Student: The target is large ribosomal subunit protein uL22 from Rickettsia bellii: MVQENKNFATAKAKSIRVSPRKLNLVAAFIRNMKVSEALVQLTFSPKRISKVVKACLQSAVANAENNLGLDIDRLVITNATVGKALVMKRVMPRAKGRATRINKFFSNLYITVTEKEDN

The starting design is a 90-residue minibinder: SDEYLEAAERIARLMREEGIRGARIVGARIEGDEVAVEILPAGEDDPIPFVFSMQKISPEGLARVLVQNAASFMPEDEKRRLQRAFRASQ

In silico complex, binder last:
């Protein structure tokens, strides 16, 4: 209540099953885009993780529009950052009694959309 | 507060009642001043916690956001059904 953010909204997605490097390629790609363009780009992206990034962005947009009354057409992605979360080290059984070490990466995604003046 | 968990359960129930197959809400929990809602998209093995500050969103605001978040994982017909059911439930 004390921190009423009048012109921006945030969203978080935690423990996404993807490496931080792969997630950050998408996050960096949409950073500083208008929300309308970013949604189009994420919708037509062939990458698996783009749906998750889109869902997180939609959470921020829905919060901005429906709860804060901000104008979607003026929203810009002012923050899209990735954090490293859990790394699970797994052993995958292989033929002939051998085993291979594999890593299972989890990442966090933070998105902020901000209402900007038209130019 | 249990009001946030109730909001998440309300949307989970609407999705089940409407036969939504693109995603499921599989759980919700409160950690400190945040609520985490676990969404499992179809074809994925690991739920994704989407996290919201209870200081920045009301329980009804959370319900509205969850409808739009889940819609990102579903085909257009499911999205329309859920949105229609949500409006009818208000």
């Amino acid at each position: 209540m004390v921190q009423e953010n009048k012109n921006f909204a945030t969203a978080k997605a935690k423990s996404i099953r993807v490496s931080p490097r792969k997630l950050n390629l998408v996050a960096a790609f949409i950073r500083n885009m208008k929300v309308s363009e970013a949604l189009v780009q994420l919708t037509f992206s062939p990458k698996r993780i783009s749906k998750v990034v889109k869902a997180c962005l939609q959470s921020a947009v829905a919060n901005a529009e429906n709860n804060l009354g901000l104008d979607i057409d003026r929203l810009v992605i002012t923050n899209a950052t990735v954090g490293k979360a859990l790394v699970m080290k797994r052993v995958m059984p292989r033929a002939k009694g051998r085993a291979t070490r594999i890593n299972k990466f989890f990442s966090n995604l933070y998105i902020t959309v901000t209402e900007k003046e038209d130019n | 507060s249990d009001e946030y968990l109730e909001a998440a359960e309300r949307i989970a129930r609407l999705m089940r009642e409407e036969g939504i197959r693109g995603a499921r809400i599989v759980g919700a929990r409160i950690e400190g001043d945040e609520v985490a809602v676990e969404i499992l998209p179809a074809g994925e093995d690991d739920p994704i916690p989407f996290v919201f500050s209870m200081q920045k969103i009301s329980p009804e605001g959370l319900a509205r956001v969850l409808v739009q978040n889940a819609a990102s994982f579903m085909p257009e017909d499911e999205k329309r059904r859920l949105q229609r059911a949500f409006r009818a439930s208000q």

Where do they meet?

Tutor: The binder's third strand pairs with the target's strand at Lys12 and Lys14, while its second helix lies along the target's helical surface around Ala55. All structures and outcomes here are computed predictions, untested by experiment.

Student: Binder Phe52 grazes target Ser59, Gln68 rests on target Ala62, and Phe73 covers target Lys51, Val52 and Ala55. Is the F52L, Q68H, F73S mutant a poorer binder?

Tutor: Yes, it is predicted to be far poorer, with no reliable placement. Losing Phe73's nonpolar cover may contribute, though the mutations cannot be separated.

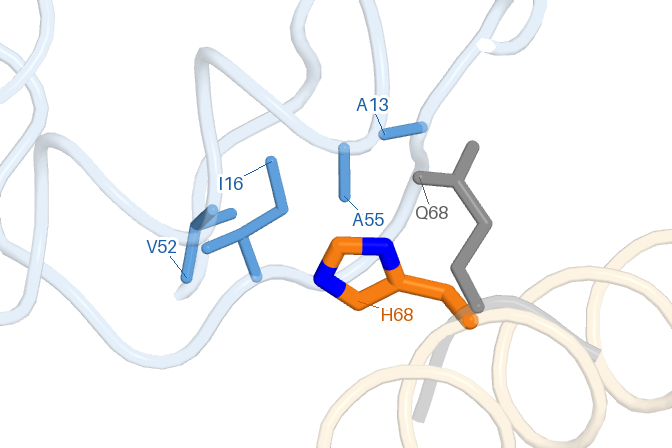
Q68H in overlaid binders, old side chain gray and new orange, with target Ala13, Ile16, Val52 and Ala55 blue. In every panel, a dashed line is a polar contact in that particular model; the text counts only contacts that most of the models share.

Student: Binder Ile48 touches target Val52, and Phe50 touches target Ala13, Ala55 and Cys56. Are I48E and F50K worth making?

Tutor: Probably not; predicted binding falls sharply. The binder shifts, placing Glu48 against target Met88 and Phe106 and Lys50 against target Val52, and losing its backbone bond to target Lys14. Charges probably suit the original nonpolar patch poorly.

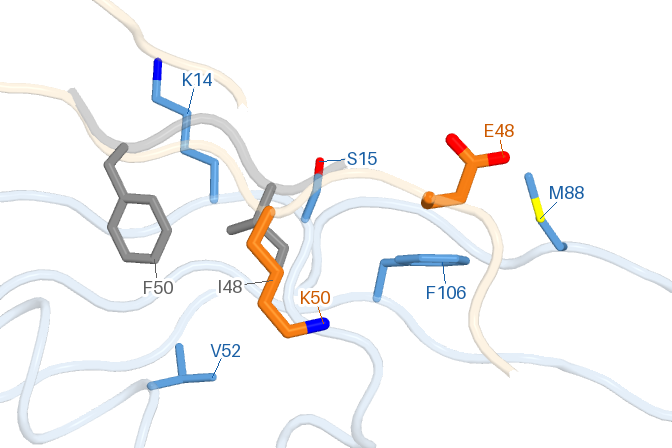
I48E and F50K in overlaid binders, with target Lys14, Val52, Met88 and Phe106.

Student: Binder Pro49 and Val51 form backbone hydrogen bonds with target Lys14 and Lys12, respectively; Lys56 brushes target Gln3. Are P49D, V51P and K56M likely to harm binding?

Tutor: No, they are predicted to help, and this becomes the working design. Asp49 keeps its backbone bond, Pro51 keeps only its packing, and Met56 touches target Leu68 while its backbone bonds to target Asn67. Aspartate may complement the nearby lysines, but its contribution is not isolated.

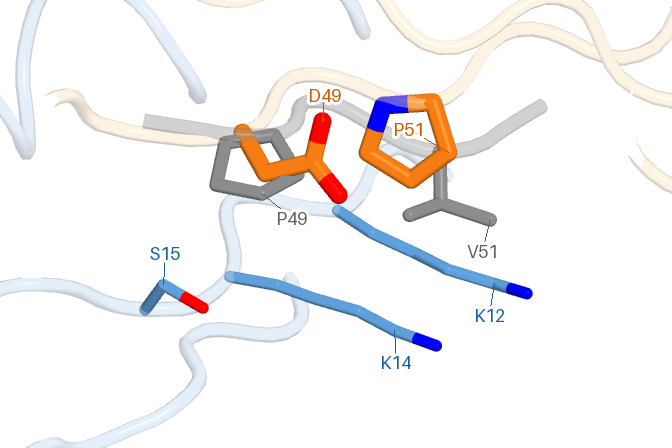
P49D and V51P with target Lys12, Lys14 and Ser15.

Student: Would D33G, P51V and M56Q hurt the interaction? Binder Asp33 has no lasting contact; the others sit as just described.

Tutor: No, predicted binding stays about the same, so the working design stands. Val51 regains the backbone bond to target Lys12, and Gln56 bonds to target Thr10 and Asn67. Neither Pro51 nor Met56 seems essential.

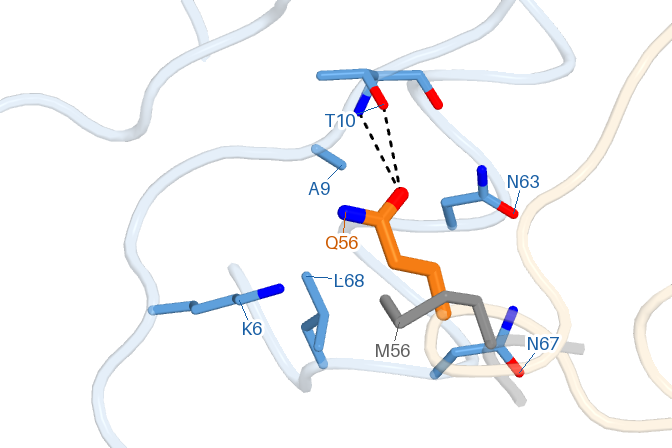
M56Q with target Thr10, Asn67 and Leu68.

Student: Binder Glu34 forms a salt bridge with target Lys12, Met56 touches target Leu68, and Gln68 skims target Gln58 and Ala62. Is the E34W, M56S, Q68T mutant poorer?

Tutor: No, it is predicted to be equivalent, and is not kept. Trp34 lies against target Lys12, Ser56 bonds to target Gln3 and Asn67, and Thr68 meets target Gln58. New contacts may offset lost salt bridges.

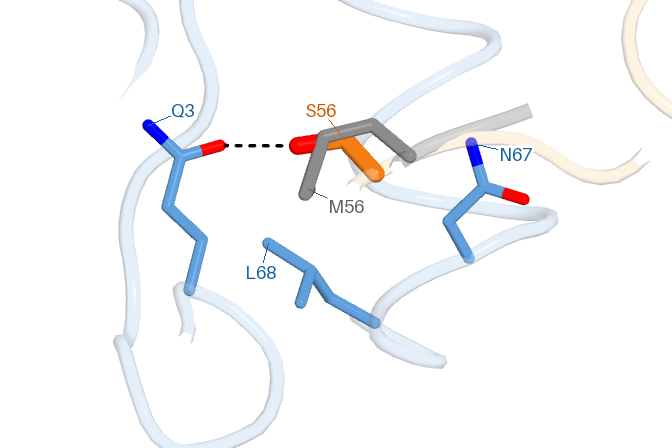
M56S with target Gln3, Asn67 and Leu68.

Student: Are P51V and M56Q worth making alongside A71E, where binder Ala71 has no stable contact?

Tutor: Not for binding; little change is expected, and they are dropped. Val51 again bonds to target Lys12, Gln56 now bonds to target Asn63, and Glu71 stays free. Gln56's varying partners suggest an adaptable loop.

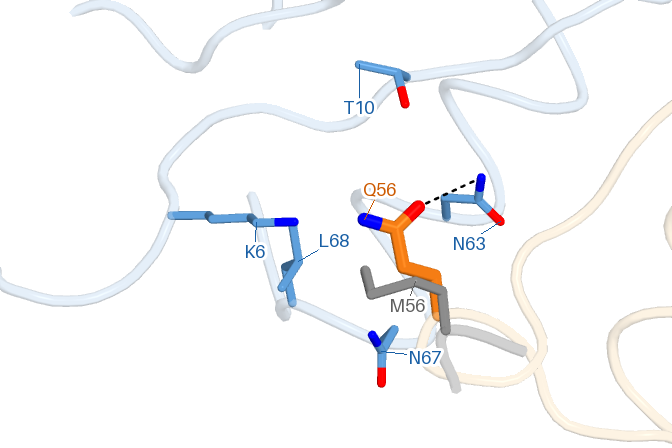
M56Q with target Thr10, Asn63 and Asn67.

Student: Binder Asp46 bridges to target Lys104 and touches target Phe106; Pro47 grazes target Ser15. Are D46S and P47T likely to be harmful?

Tutor: No, a slight benefit is predicted, and both join the working design. Ser46 only brushes target Arg17 and Phe106, and Thr47 still grazes Ser15. These contacts do not explain the gain, although binder Asn69 recovers a bond to target Ala55's backbone.

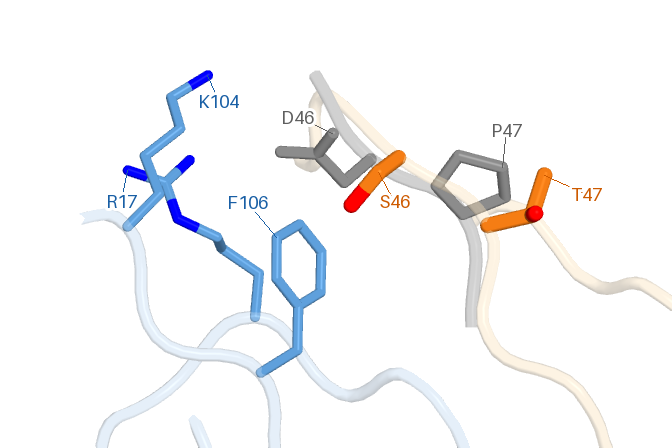
D46S and P47T with target Arg17, Lys104 and Phe106.

Student: Binder Met56 now touches target Gln3 and Lys6, and Asn69 bonds to target Ala55 and Ser59. Would M56Q and N69I hurt?

Tutor: No, modelled binding is about the same, and neither is kept. Gln56 finds no steady partner, while Ile69 rests on target Ser59. Packing may substitute for Asn69's hydrogen bonds.

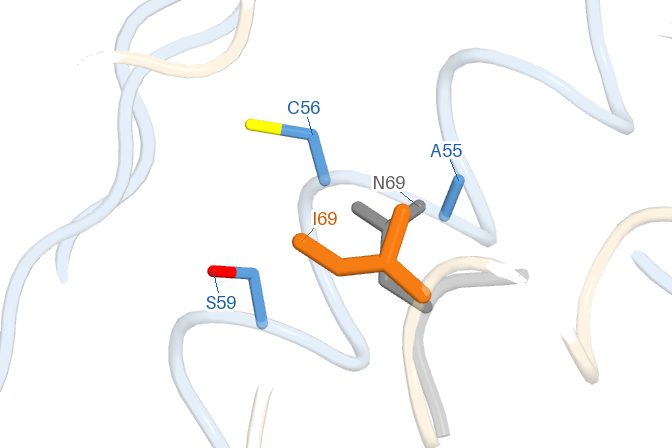
N69I with target Ala55, Cys56 and Ser59.

Student: Binder Asp45 bridges to target Arg17, which Ser46 brushes, and Met54 has no regular partner. Is the D45P, S46D, M54K mutant poorer?

Tutor: No, it is predicted to be equivalent, so nothing carries forward. Pro45 rests on target Arg17 and Lys54 stays free. Asp46 takes over the salt bridge and touches target Phe106, perhaps compensating for Asp45.

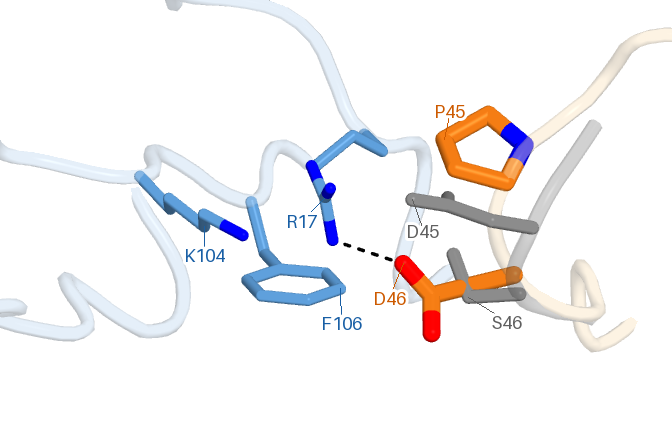
D45P and S46D with target Arg17, Lys104 and Phe106.

Student: Binder Thr47 grazes target Ser15, Ile48 contacts target Ile16 and Val52, and Gln68 contacts target Ala62. Are T47Q, I48L and Q68H worthwhile?

Tutor: Probably not; binding is predicted to fall. Each position keeps its partners, and His68 adds a hydrogen bond to target Asn66, so the contacts leave the decline unexplained.

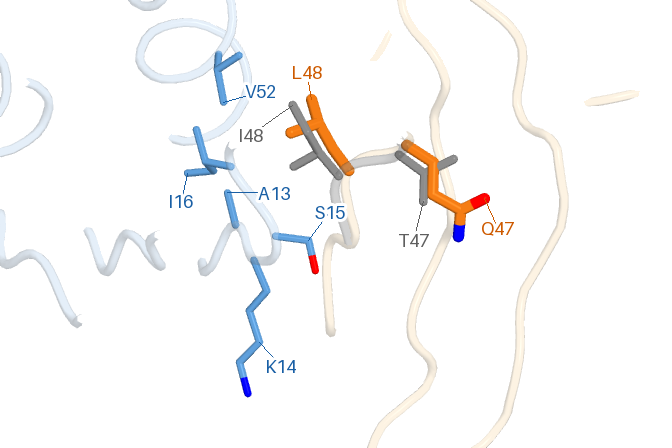
T47Q and I48L with target Ser15, Ile16 and Val52.

Student: At two of those same positions, are T47S and Q68Y likely to be harmful?

Tutor: Yes, a large loss is predicted, with no dependable bound arrangement. A ring may fit poorly at binder position 68: both histidine mutants also lose, while the threonine mutant holds level. All carry other mutations, however.

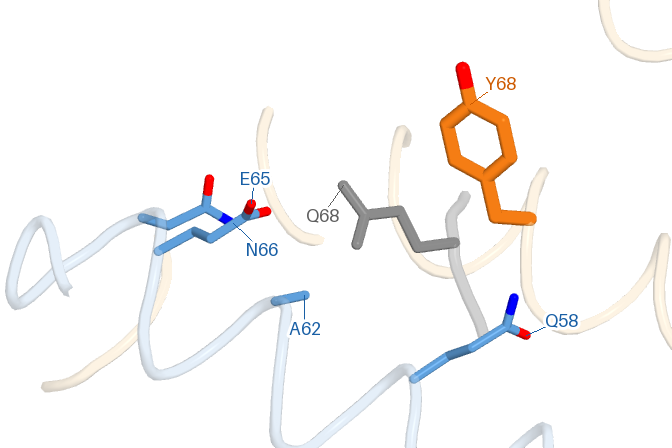
Q68Y with target Gln58, Ala62, Glu65 and Asn66.

Student: Binder Ser46 skims target Arg17 and Phe106, Ser58 lacks a steady contact, and Ser72 sits against target Lys54 and Ala55. Would S46W, S58W and S72Y hurt?

Tutor: Yes, predicted binding drops greatly, and the binder's placement becomes uncertain. Swapping small serines for bulky aromatics may crowd the interface.

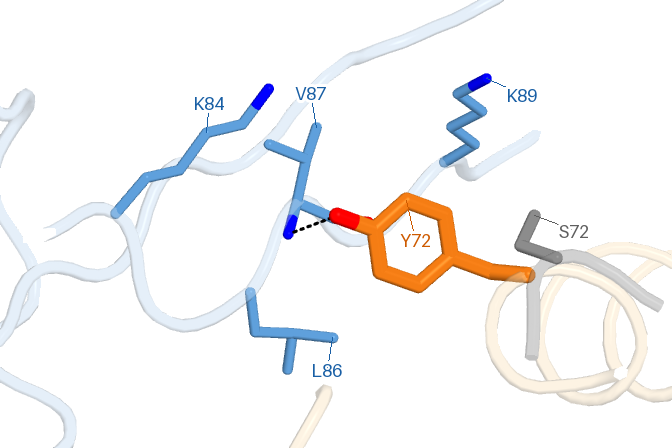
S72Y in overlaid binders, with target Lys84, Leu86, Val87 and Lys89.

Student: Binder Glu34 bridges to target Lys12, Asp49 pairs with target Lys14, and Pro51 touches both. Is the E34W, D49W, P51D mutant poorer?

Tutor: Yes, far poorer by prediction. Yet Trp34 touches Lys12, Trp49 keeps the backbone bond, and Asp51 bridges to both lysines, so contacts offer no clear explanation. Since an earlier mutant tolerates E34W, suspicion falls on the strand mutations.

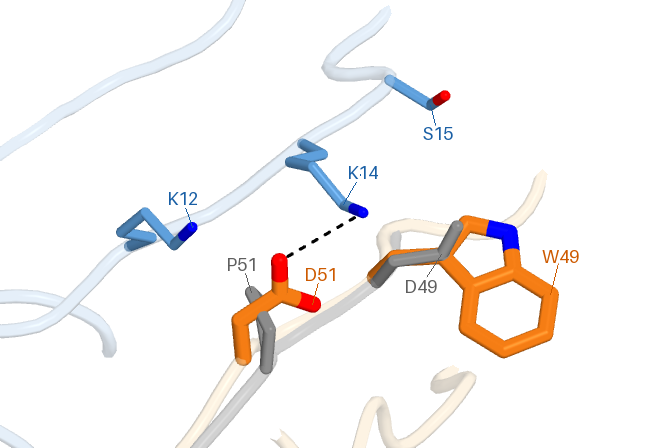
D49W and P51D with target Lys12, Lys14 and Ser15.

Student: Binder Gln55 has no lasting contact, and Ser72 adjoins target Lys54 and Ala55. Are Q55D and S72I worth making?

Tutor: Probably not; a steep fall in binding is predicted, with no trustworthy pose. Isoleucine may be too large there, or the new loop charge may be responsible.

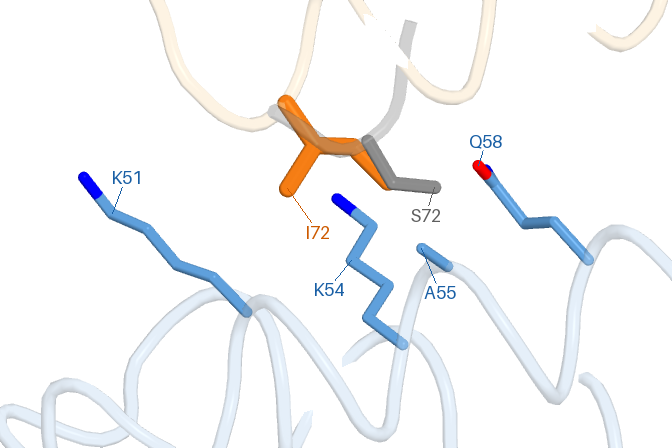
S72I with target Lys51, Lys54, Ala55 and Gln58.

Student: Are E6A, S46D and S72V likely to be harmful? Binder Glu6 has no steady contact, and both serines sit as before.

Tutor: No, a slight gain is predicted, and all three enter the working design. Ala6 stays free, Asp46 regains target Lys104 and Phe106, and Val72 covers target Lys51, Lys54 and Ala55. Valine may add packing without crowding, though the credit cannot be divided.

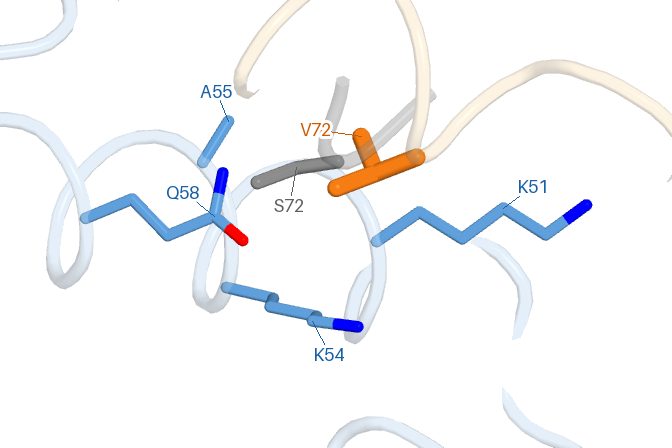
S72V with target Lys51, Lys54, Ala55 and Gln58.

Student: Binder Asp46 now bridges to target Lys104, Gln55 brushes target Asn67, and Arg64 bonds to target Asn66. Would D46Q, Q55N and R64N hurt?

Tutor: Yes, weaker binding is expected. Gln46 keeps only target Phe106, Asn55 touches target Met1, and Asn64 loses contact. The lost polar links may matter, although Ser46 manages without that bridge.

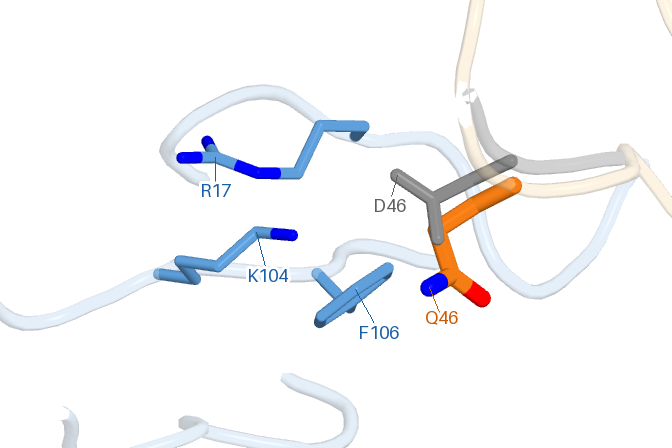
D46Q with target Arg17, Lys104 and Phe106.

Student: Which design is best overall?

Tutor: The one carrying E6A, P47T, P49D, V51P, K56M and S72V, with Asp46 restored. It is predicted to bind far better than the start, with a confidently modelled interface: SDEYLAAAERIARLMREEGIRGARIVGARIEGDEVAVEILPAGEDDTIDFPFSMQMISPEGLARVLVQNAAVFMPEDEKRRLQRAFRASQ

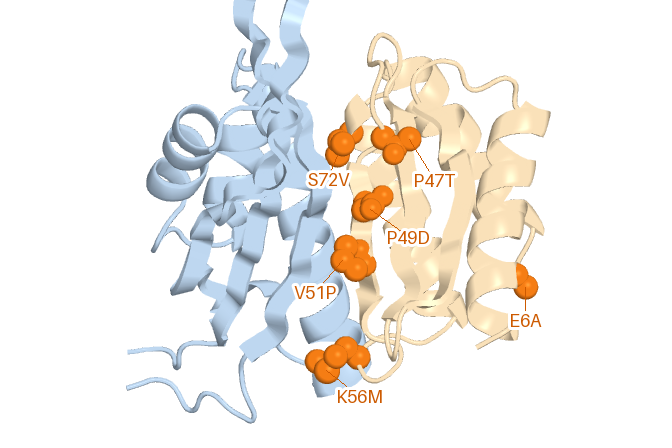
The final complex, target pale blue and binder pale orange, with side chains that differ from the start as orange spheres.

Student: What does this target want from a binder?

Tutor: The predictions favor a strand paired with target Lys14 through binder position 49, and nonpolar side chains at binder positions 48, 50 and 73 covering target Ala13, Val52 and Ala55. Around that core, binder Glu34, Glu44, Asp46 and Asp49 face target Lys12, Arg48, Lys104 and Lys14, though the acids at 34 and 46 appear replaceable. Binder position 72 suits a compact valine or serine, 68 accepts glutamine or threonine, and 56 is permissive.

Judging from combined mutations, the predictions disfavor charges at 48 and 50, rings at 68, bulk at 72, a small polar residue at 73, and Trp49 together with Asp51.